Nanobody mutants against Legionella Lade_1434

The target was the UPF0125 protein Lade_1434 from Legionella.

Target sequence, possibly a single domain: MLQVEVIYISQDQRIFHKKLTCPVESTVREVIILSGLYNRHPETKEFAVGIFSKPANLDDPVKQGDRIEVYRPLLIDPKESRRQRAKKKTSVGLSR

Starting nanobody, numbered sequentially and not by an antibody scheme: QVQLQESGGGLVQAGGSLRLSCAASGSISSFDVMGWYRQAPGKQRELVAVIILGKILYADSVKGRFTISRDNAKNTVYLQMDSLRPEDTAVYYCNAIDSDPPGGEYWGQGTQVTVSS

The two are predicted to dock like this:
Amino acid sequence: MLQVEVIYISQDQRIFHKKLTCPVESTVREVIILSGLYNRHPETKEFAVGIFSKPANLDDPVKQGDRIEVYRPLLIDPKESRRQRAKKKTSVGLSR
Amino acid sequence: QVQLQESGGGLVQAGGSLRLSCAASGSISSFDVMGWYRQAPGKQRELVAVIILGKILYADSVKGRFTISRDNAKNTVYLQMDSLRPEDTAVYYCNAIDSDPPGGEYWGQGTQVTVSS
Repeated sequence: MLQVEVIYISQDQRIFHKKLTCPVESTVREVIILSGLYNRHPETKEFAVGIFSKPANLDDPVKQGDRIEVYRPLLIDPKESRRQRAKKKTSVGLSR
Repeated sequence: QVQLQESGGGLVQAGGSLRLSCAASGSISSFDVMGWYRQAPGKQRELVAVIILGKILYADSVKGRFTISRDNAKNTVYLQMDSLRPEDTAVYYCNAIDSDPPGGEYWGQGTQVTVSS
């Protein structure tokens, strides 16, 4: 079993911080699901992730002691963001 | 709302077998996670086996002895426990997670497994 943690800071600056154990073959995505982050903060389903402040992929394996970080997307511009929502297109997240 | 109903626990001698079942019912018909945790007296709840996004994962302590399986049509997860040891004695909890909004995390009431030496 690996000991890992998941961290997310929401727009209102509240901190989700969960320490959990997971099986050795777990990926970042699986750990985030097990942590309950997607249930508590549904907006995070499409957000970029990192490990120790470096970009990571959701399908990357986790290692003992990993700190998984979920990042709010960089806002391009309030005007551009409103246009993207009005079109109802899936946002392609900013590159990591 | 979702309800999880566990069955199959009981008293068994070391080296014996039990099969646990957990059926999910209610308004949610699919789950990203179904699996089993256990809690022995005075210990923290620990993961035993989980099916997550179709991938099967086991705690090291049960690999080769326990087998998890799932019937997606019935939203039911099973735990076949073979070669049971006294240290497997615990309350076993079914867990299910639907991570798609509105989603939710659900737990069963627990079923006692007691393995006598």

All structures and binding effects described here came from computation, and none was measured.

The first mutant, Ser99Asn in the nanobody's CDR3, was predicted to bind far worse than the starting design. Ser99 had rested against target Tyr38 and hydrogen-bonded to target Lys45. With asparagine, no reliable complex emerged, so the suggestion that the larger amide fitted poorly remained an inference. The starting design stayed the incumbent.

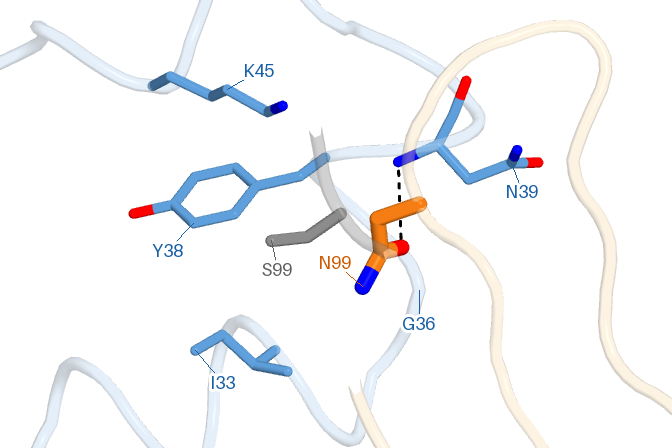
Ser99Asn, with the old side chain in gray, the new one in orange, and target residues including Tyr38, Asn39 and Lys45 in blue. Each close-up shows one of several predicted models, with close polar atoms joined by dashes; the discussion ignores those that don't recur across predictions.

Ser99Gly was predicted to weaken binding. Glycine hydrogen-bonded to target Lys45 through its backbone but had no side chain to lay against target Tyr38. Binder Asp100 also lost its salt bridge to that lysine, and binder Val33 its contact with target Leu34, perhaps because a more flexible loop held the interface less firmly.

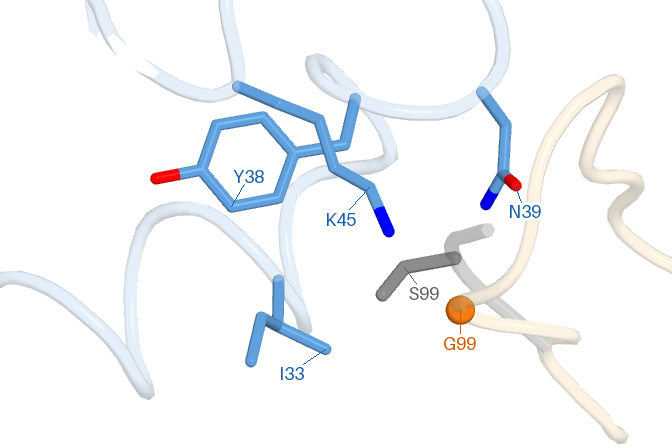
Ser99Gly beside target Ile33, Tyr38, Asn39 and Lys45.

For Leu53Ala/Ser99Gly, the predicted effect was strongly negative. In the incumbent, CDR2 residue Leu53 lay against target Arg29 and Ile33, while Ser99 met target Tyr38 and Lys45. The mutant could not be placed with confidence. It fared worse than Ser99Gly alone, suggesting that removing the leucine's nonpolar bulk added to the damage.

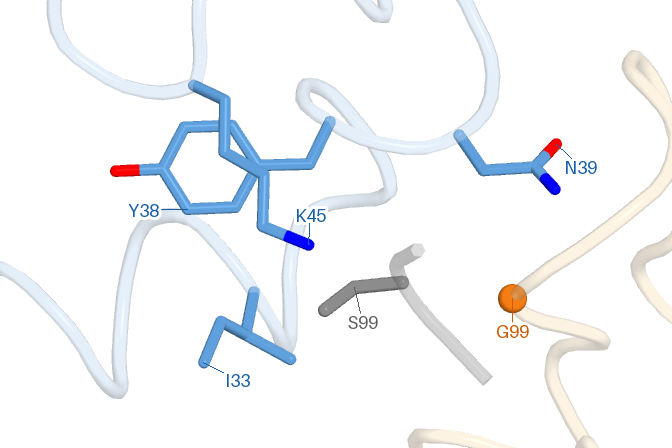
The Ser99Gly change of this pair, with target Ile33, Tyr38, Asn39 and Lys45.

Leu53Asn/Leu57Tyr was predicted to bind much worse. These CDR2 changes put a polar amide where leucine had met target Arg29 and Ile33, and a bulky ring where leucine had met target Pro23. The resulting binding geometry was uncertain, and the loss could not be assigned to either change.

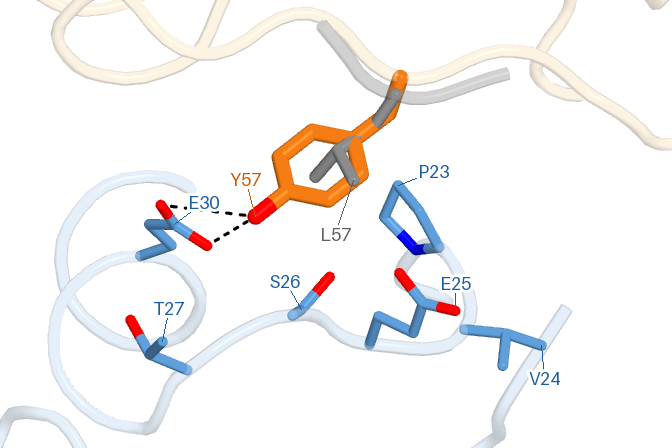
Leu57Tyr near target Pro23 through Thr27 and Glu30.

Ile52Val, in CDR2, had a negative predicted effect. Valine still touched Glu30, Ile33 and Leu34 on a target helix, but with one carbon fewer it probably filled the space less snugly. Farther away, the hydrogen bond between binder Ser99 and target Lys45 disappeared.

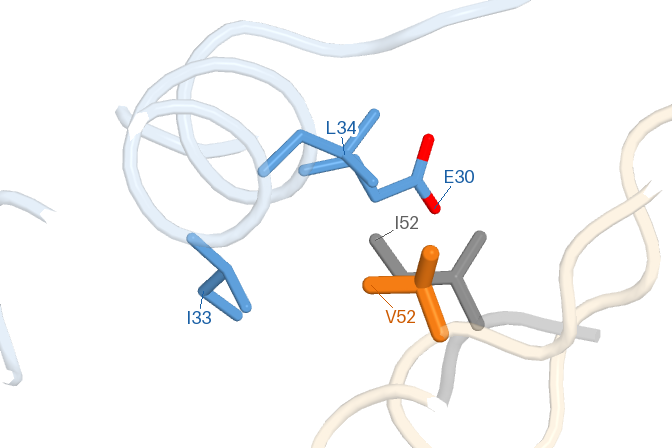
Ile52Val with target Glu30, Ile33 and Leu34.

Tyr58Phe, also in CDR2, was predicted to strengthen binding, and this mutant became the incumbent. The change removed a hydroxyl and kept the aromatic ring. Both residues only grazed target Pro23, so the contacts did not explain the gain.

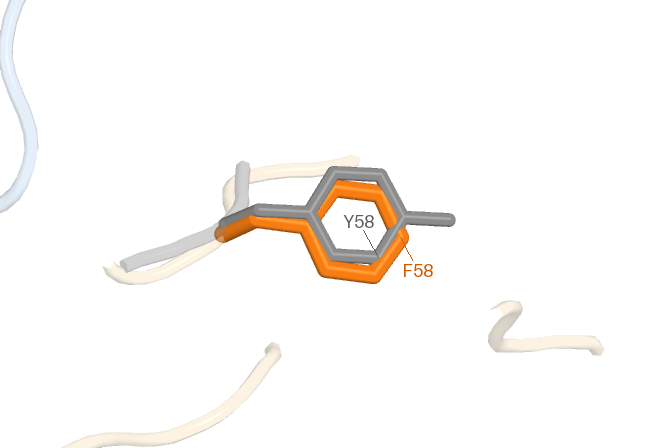
Tyr58Phe, with no target residue near enough to be drawn.

Leu57His was predicted to bind worse than the new incumbent. Histidine kept the contact with target Pro23, but binder Ile52 parted from target Ile33, and framework Asp60 lost its hydrogen bond to the backbone of target Met1. A flat, polar ring may have sat differently on the nonpolar proline and shifted its neighbours.

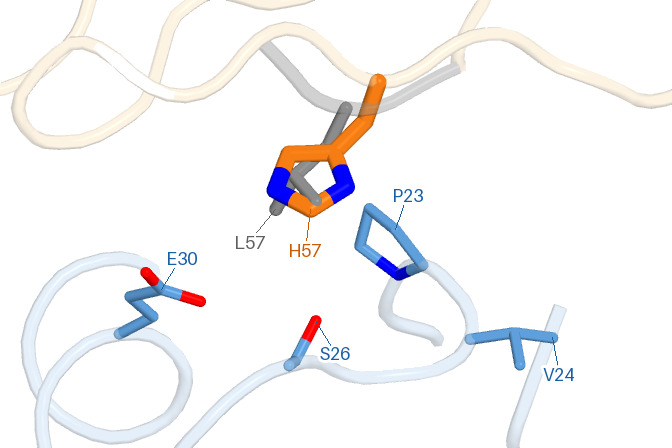
Leu57His alongside target Pro23, Val24, Ser26 and Glu30.

Leu57Val was predicted to weaken binding greatly. Valine also reached target Pro23, while binder Lys55 no longer packed against target Glu30. Being hydrophobic was apparently not enough at position 57, where leucine's length or shape seemed to matter too.

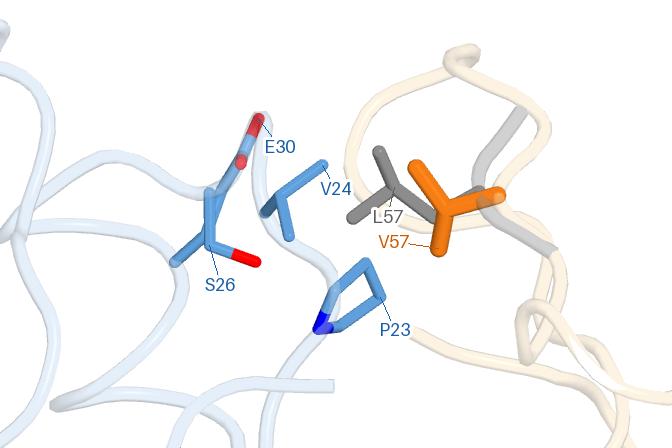
Leu57Val with target Pro23, Val24, Ser26 and Glu30.

The predicted effect of Asp100Ser, in CDR3, was negative. Aspartate had formed a salt bridge with target Lys45, whereas the short, neutral serine found no lasting partner. Binder Ser99 lost its hydrogen bond to the same lysine, suggesting that the charge pair helped position this part of the loop.

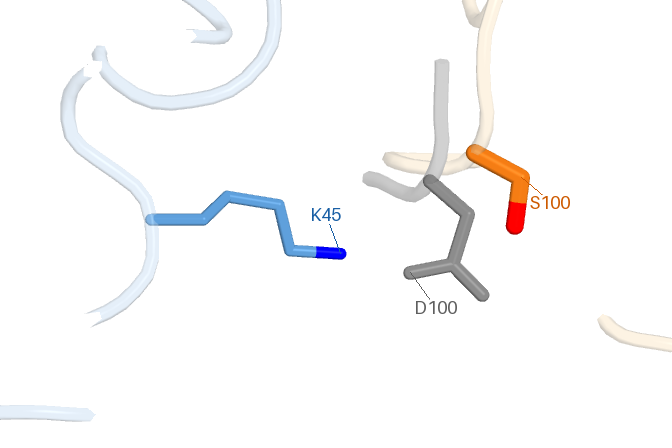
Asp100Ser and target Lys45.

Ser30Gly/Lys55Arg was predicted to bind better, and both changes joined Tyr58Phe in the incumbent. Binder position 30, in CDR1, had no persistent contact before or after. In CDR2, arginine kept lysine's salt bridge to target Glu30 and its hydrogen bond to the backbone of target Glu25. Its packing against Glu30 lapsed, however, as did the hydrogen bond from binder Ser99 to target Lys45. Arginine's broad charged group may have suited its polar partners, or glycine may have relaxed CDR1, but neither change was tried alone.

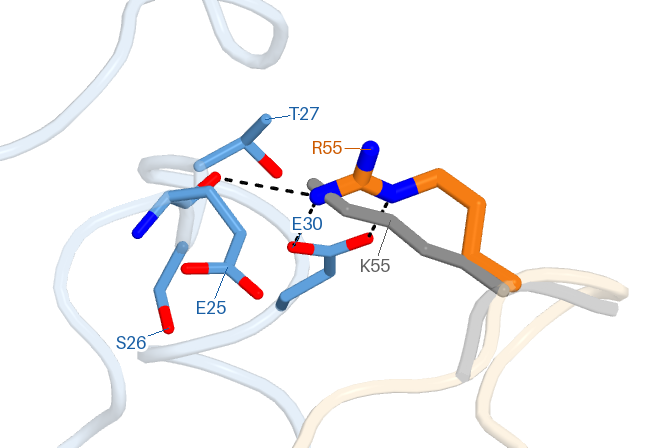
Lys55Arg beside target Glu25, Ser26, Thr27 and Glu30.

With Ile52Asp, the nanobody was predicted to bind far worse. Isoleucine had covered target Glu30, Ile33 and Leu34, and the mutant gave no dependable binding arrangement. A carboxylate there would probably be costly to bury against nonpolar side chains and would be repelled by the glutamate.

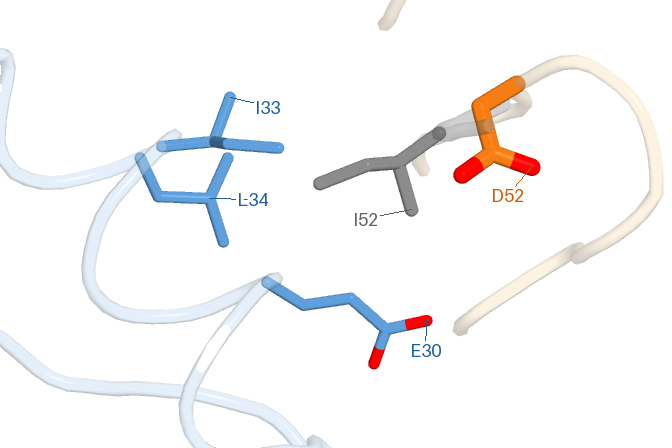
Ile52Asp laid onto the earlier design's pose, with target Glu30, Ile33 and Leu34.

Leu53Ile had a strongly negative predicted effect. Both isomers lay against target Arg29 and Ile33, so the contacts left the loss unexplained. Isoleucine branches closer to the backbone, which may have suited this part of CDR2 poorly.

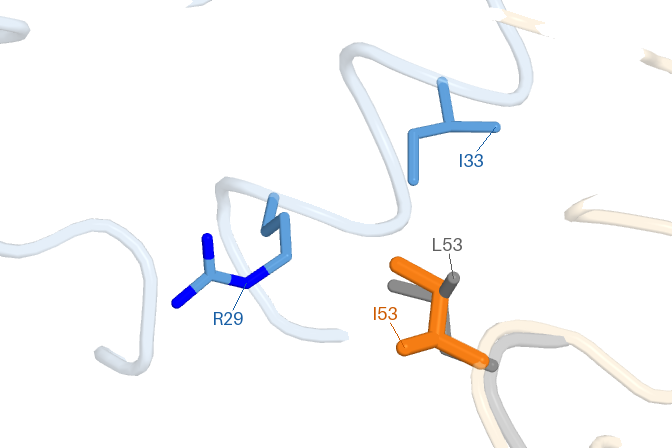
Leu53Ile next to target Arg29 and Ile33.

Asp32Tyr/Asp100Leu was predicted to weaken binding sharply. In CDR1, Asp32 had only brushed target Ile33, whereas tyrosine spread over target Ile33, Tyr38 and Lys45. Leucine at binder position 100 gave up the salt bridge to Lys45 and made no stable contact in return. Binder Ser99 gained a backbone hydrogen bond to that lysine but left target Tyr38. Losing the charge pair probably contributed, as with Asp100Ser, although the tyrosine's own effect could not be separated out.

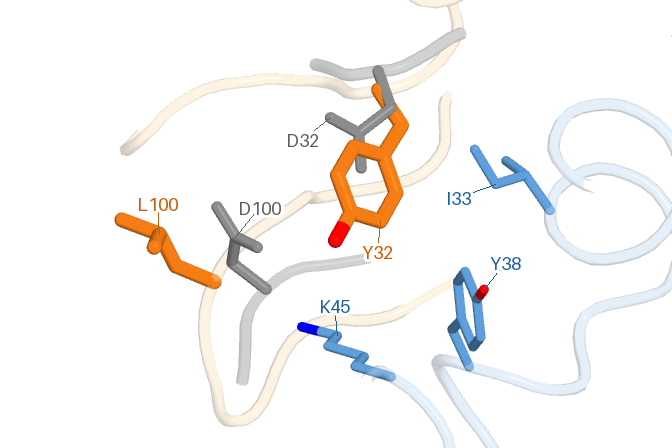
Asp32Tyr/Asp100Leu with target Ile33, Tyr38 and Lys45.

Leu57Ile was predicted to bind much worse. In this incumbent, leucine touched target Pro23 and Glu25. Isoleucine reached only the proline, and binder Arg55 lost its hydrogen bond to the Glu25 backbone. As with valine, the result pointed to a need for leucine's particular shape.

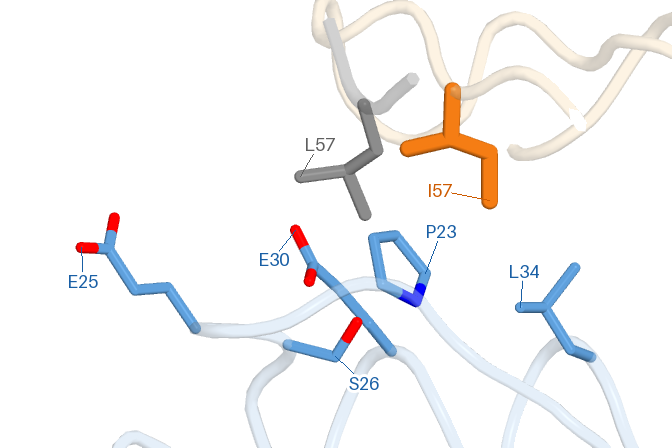
Leu57Ile among target Pro23, Glu25, Ser26, Glu30 and Leu34.

For Val33Ala, in CDR1, the predicted effect was positive, and the change was carried into the incumbent. Valine had rested on target Leu34, while alanine merely skimmed target Ile33. Other binder residues gained packing, however: Asp32 against target Ile33, Arg55 against target Glu30, and Ile97 against target Leu34, a contact also present in the starting design. The smaller side chain may have let the surrounding loops settle closer to the helix.

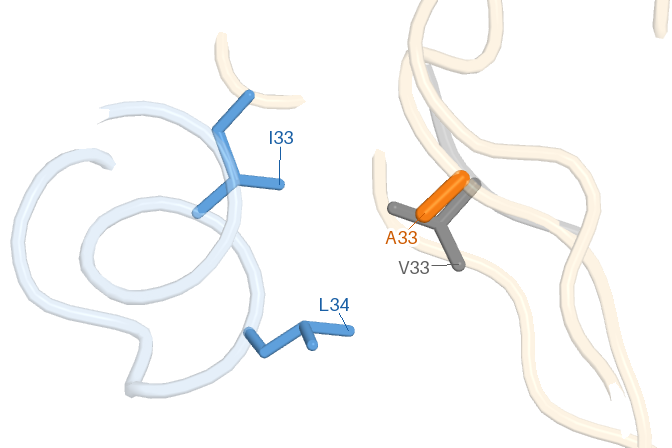
Val33Ala facing target Ile33 and Leu34.

Leu57Asn was predicted to weaken binding by a wide margin. Asparagine still met target Pro23, so the contacts offered no clear cause. It resembles leucine in outline, but its polar amide was presumably a poor match for the proline ring.

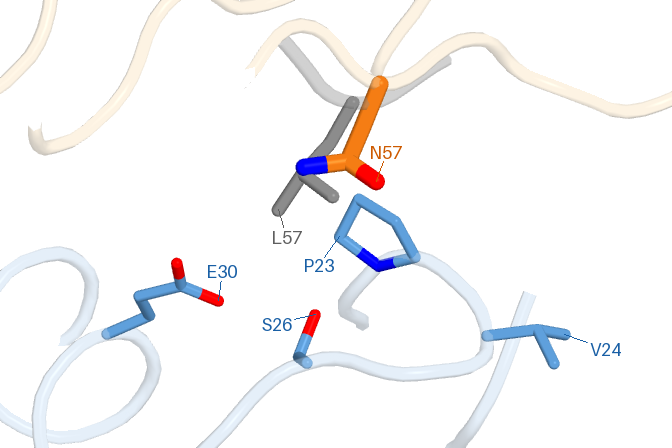
Leu57Asn near target Pro23, Val24, Ser26 and Glu30.

The best design overall carried Ser30Gly/Val33Ala/Lys55Arg/Tyr58Phe. It was predicted to bind far better than the starting nanobody, and its interface was modelled with confidence.

Final sequence: QVQLQESGGGLVQAGGSLRLSCAASGSISGFDAMGWYRQAPGKQRELVAVIILGRILFADSVKGRFTISRDNAKNTVYLQMDSLRPEDTAVYYCNAIDSDPPGGEYWGQGTQVTVSS

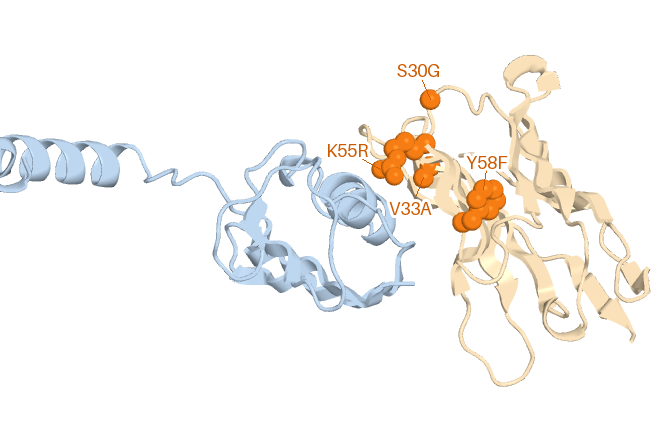
The whole final complex, with the target in pale blue, the binder in pale orange, and the side chains that differ from the start as orange spheres.

Against this target, the predictions favored closely fitted aliphatic side chains in CDR2: Ile52 on target Glu30, Ile33 and Leu34, Leu53 on target Arg29 and Ile33, and Leu57 on target Pro23. Around these they favored complementary charges, with binder Arg55 meeting target Glu30 and the Glu25 backbone, and binder Asp100 meeting target Lys45. Small side chains did best at binder positions 99 and 33, serine against target Tyr38 and alanine beside the helix. Phe58 was preferred for no evident reason, and Gly30 and Arg55 were supported only as a pair.

Other binder residues completed the modelled interface but were never varied. Leu47 met target Pro23, Ala59 and Asp60 met target Met1, Ile97 met target Ile33 and Leu34, and the Asp98 backbone hydrogen-bonded to target Asn39. The predictions argued against shortening or charging binder Ile52, replacing Ser99 with glycine or asparagine, removing the charge of Asp100, and exchanging Leu53 or Leu57, even for isoleucine.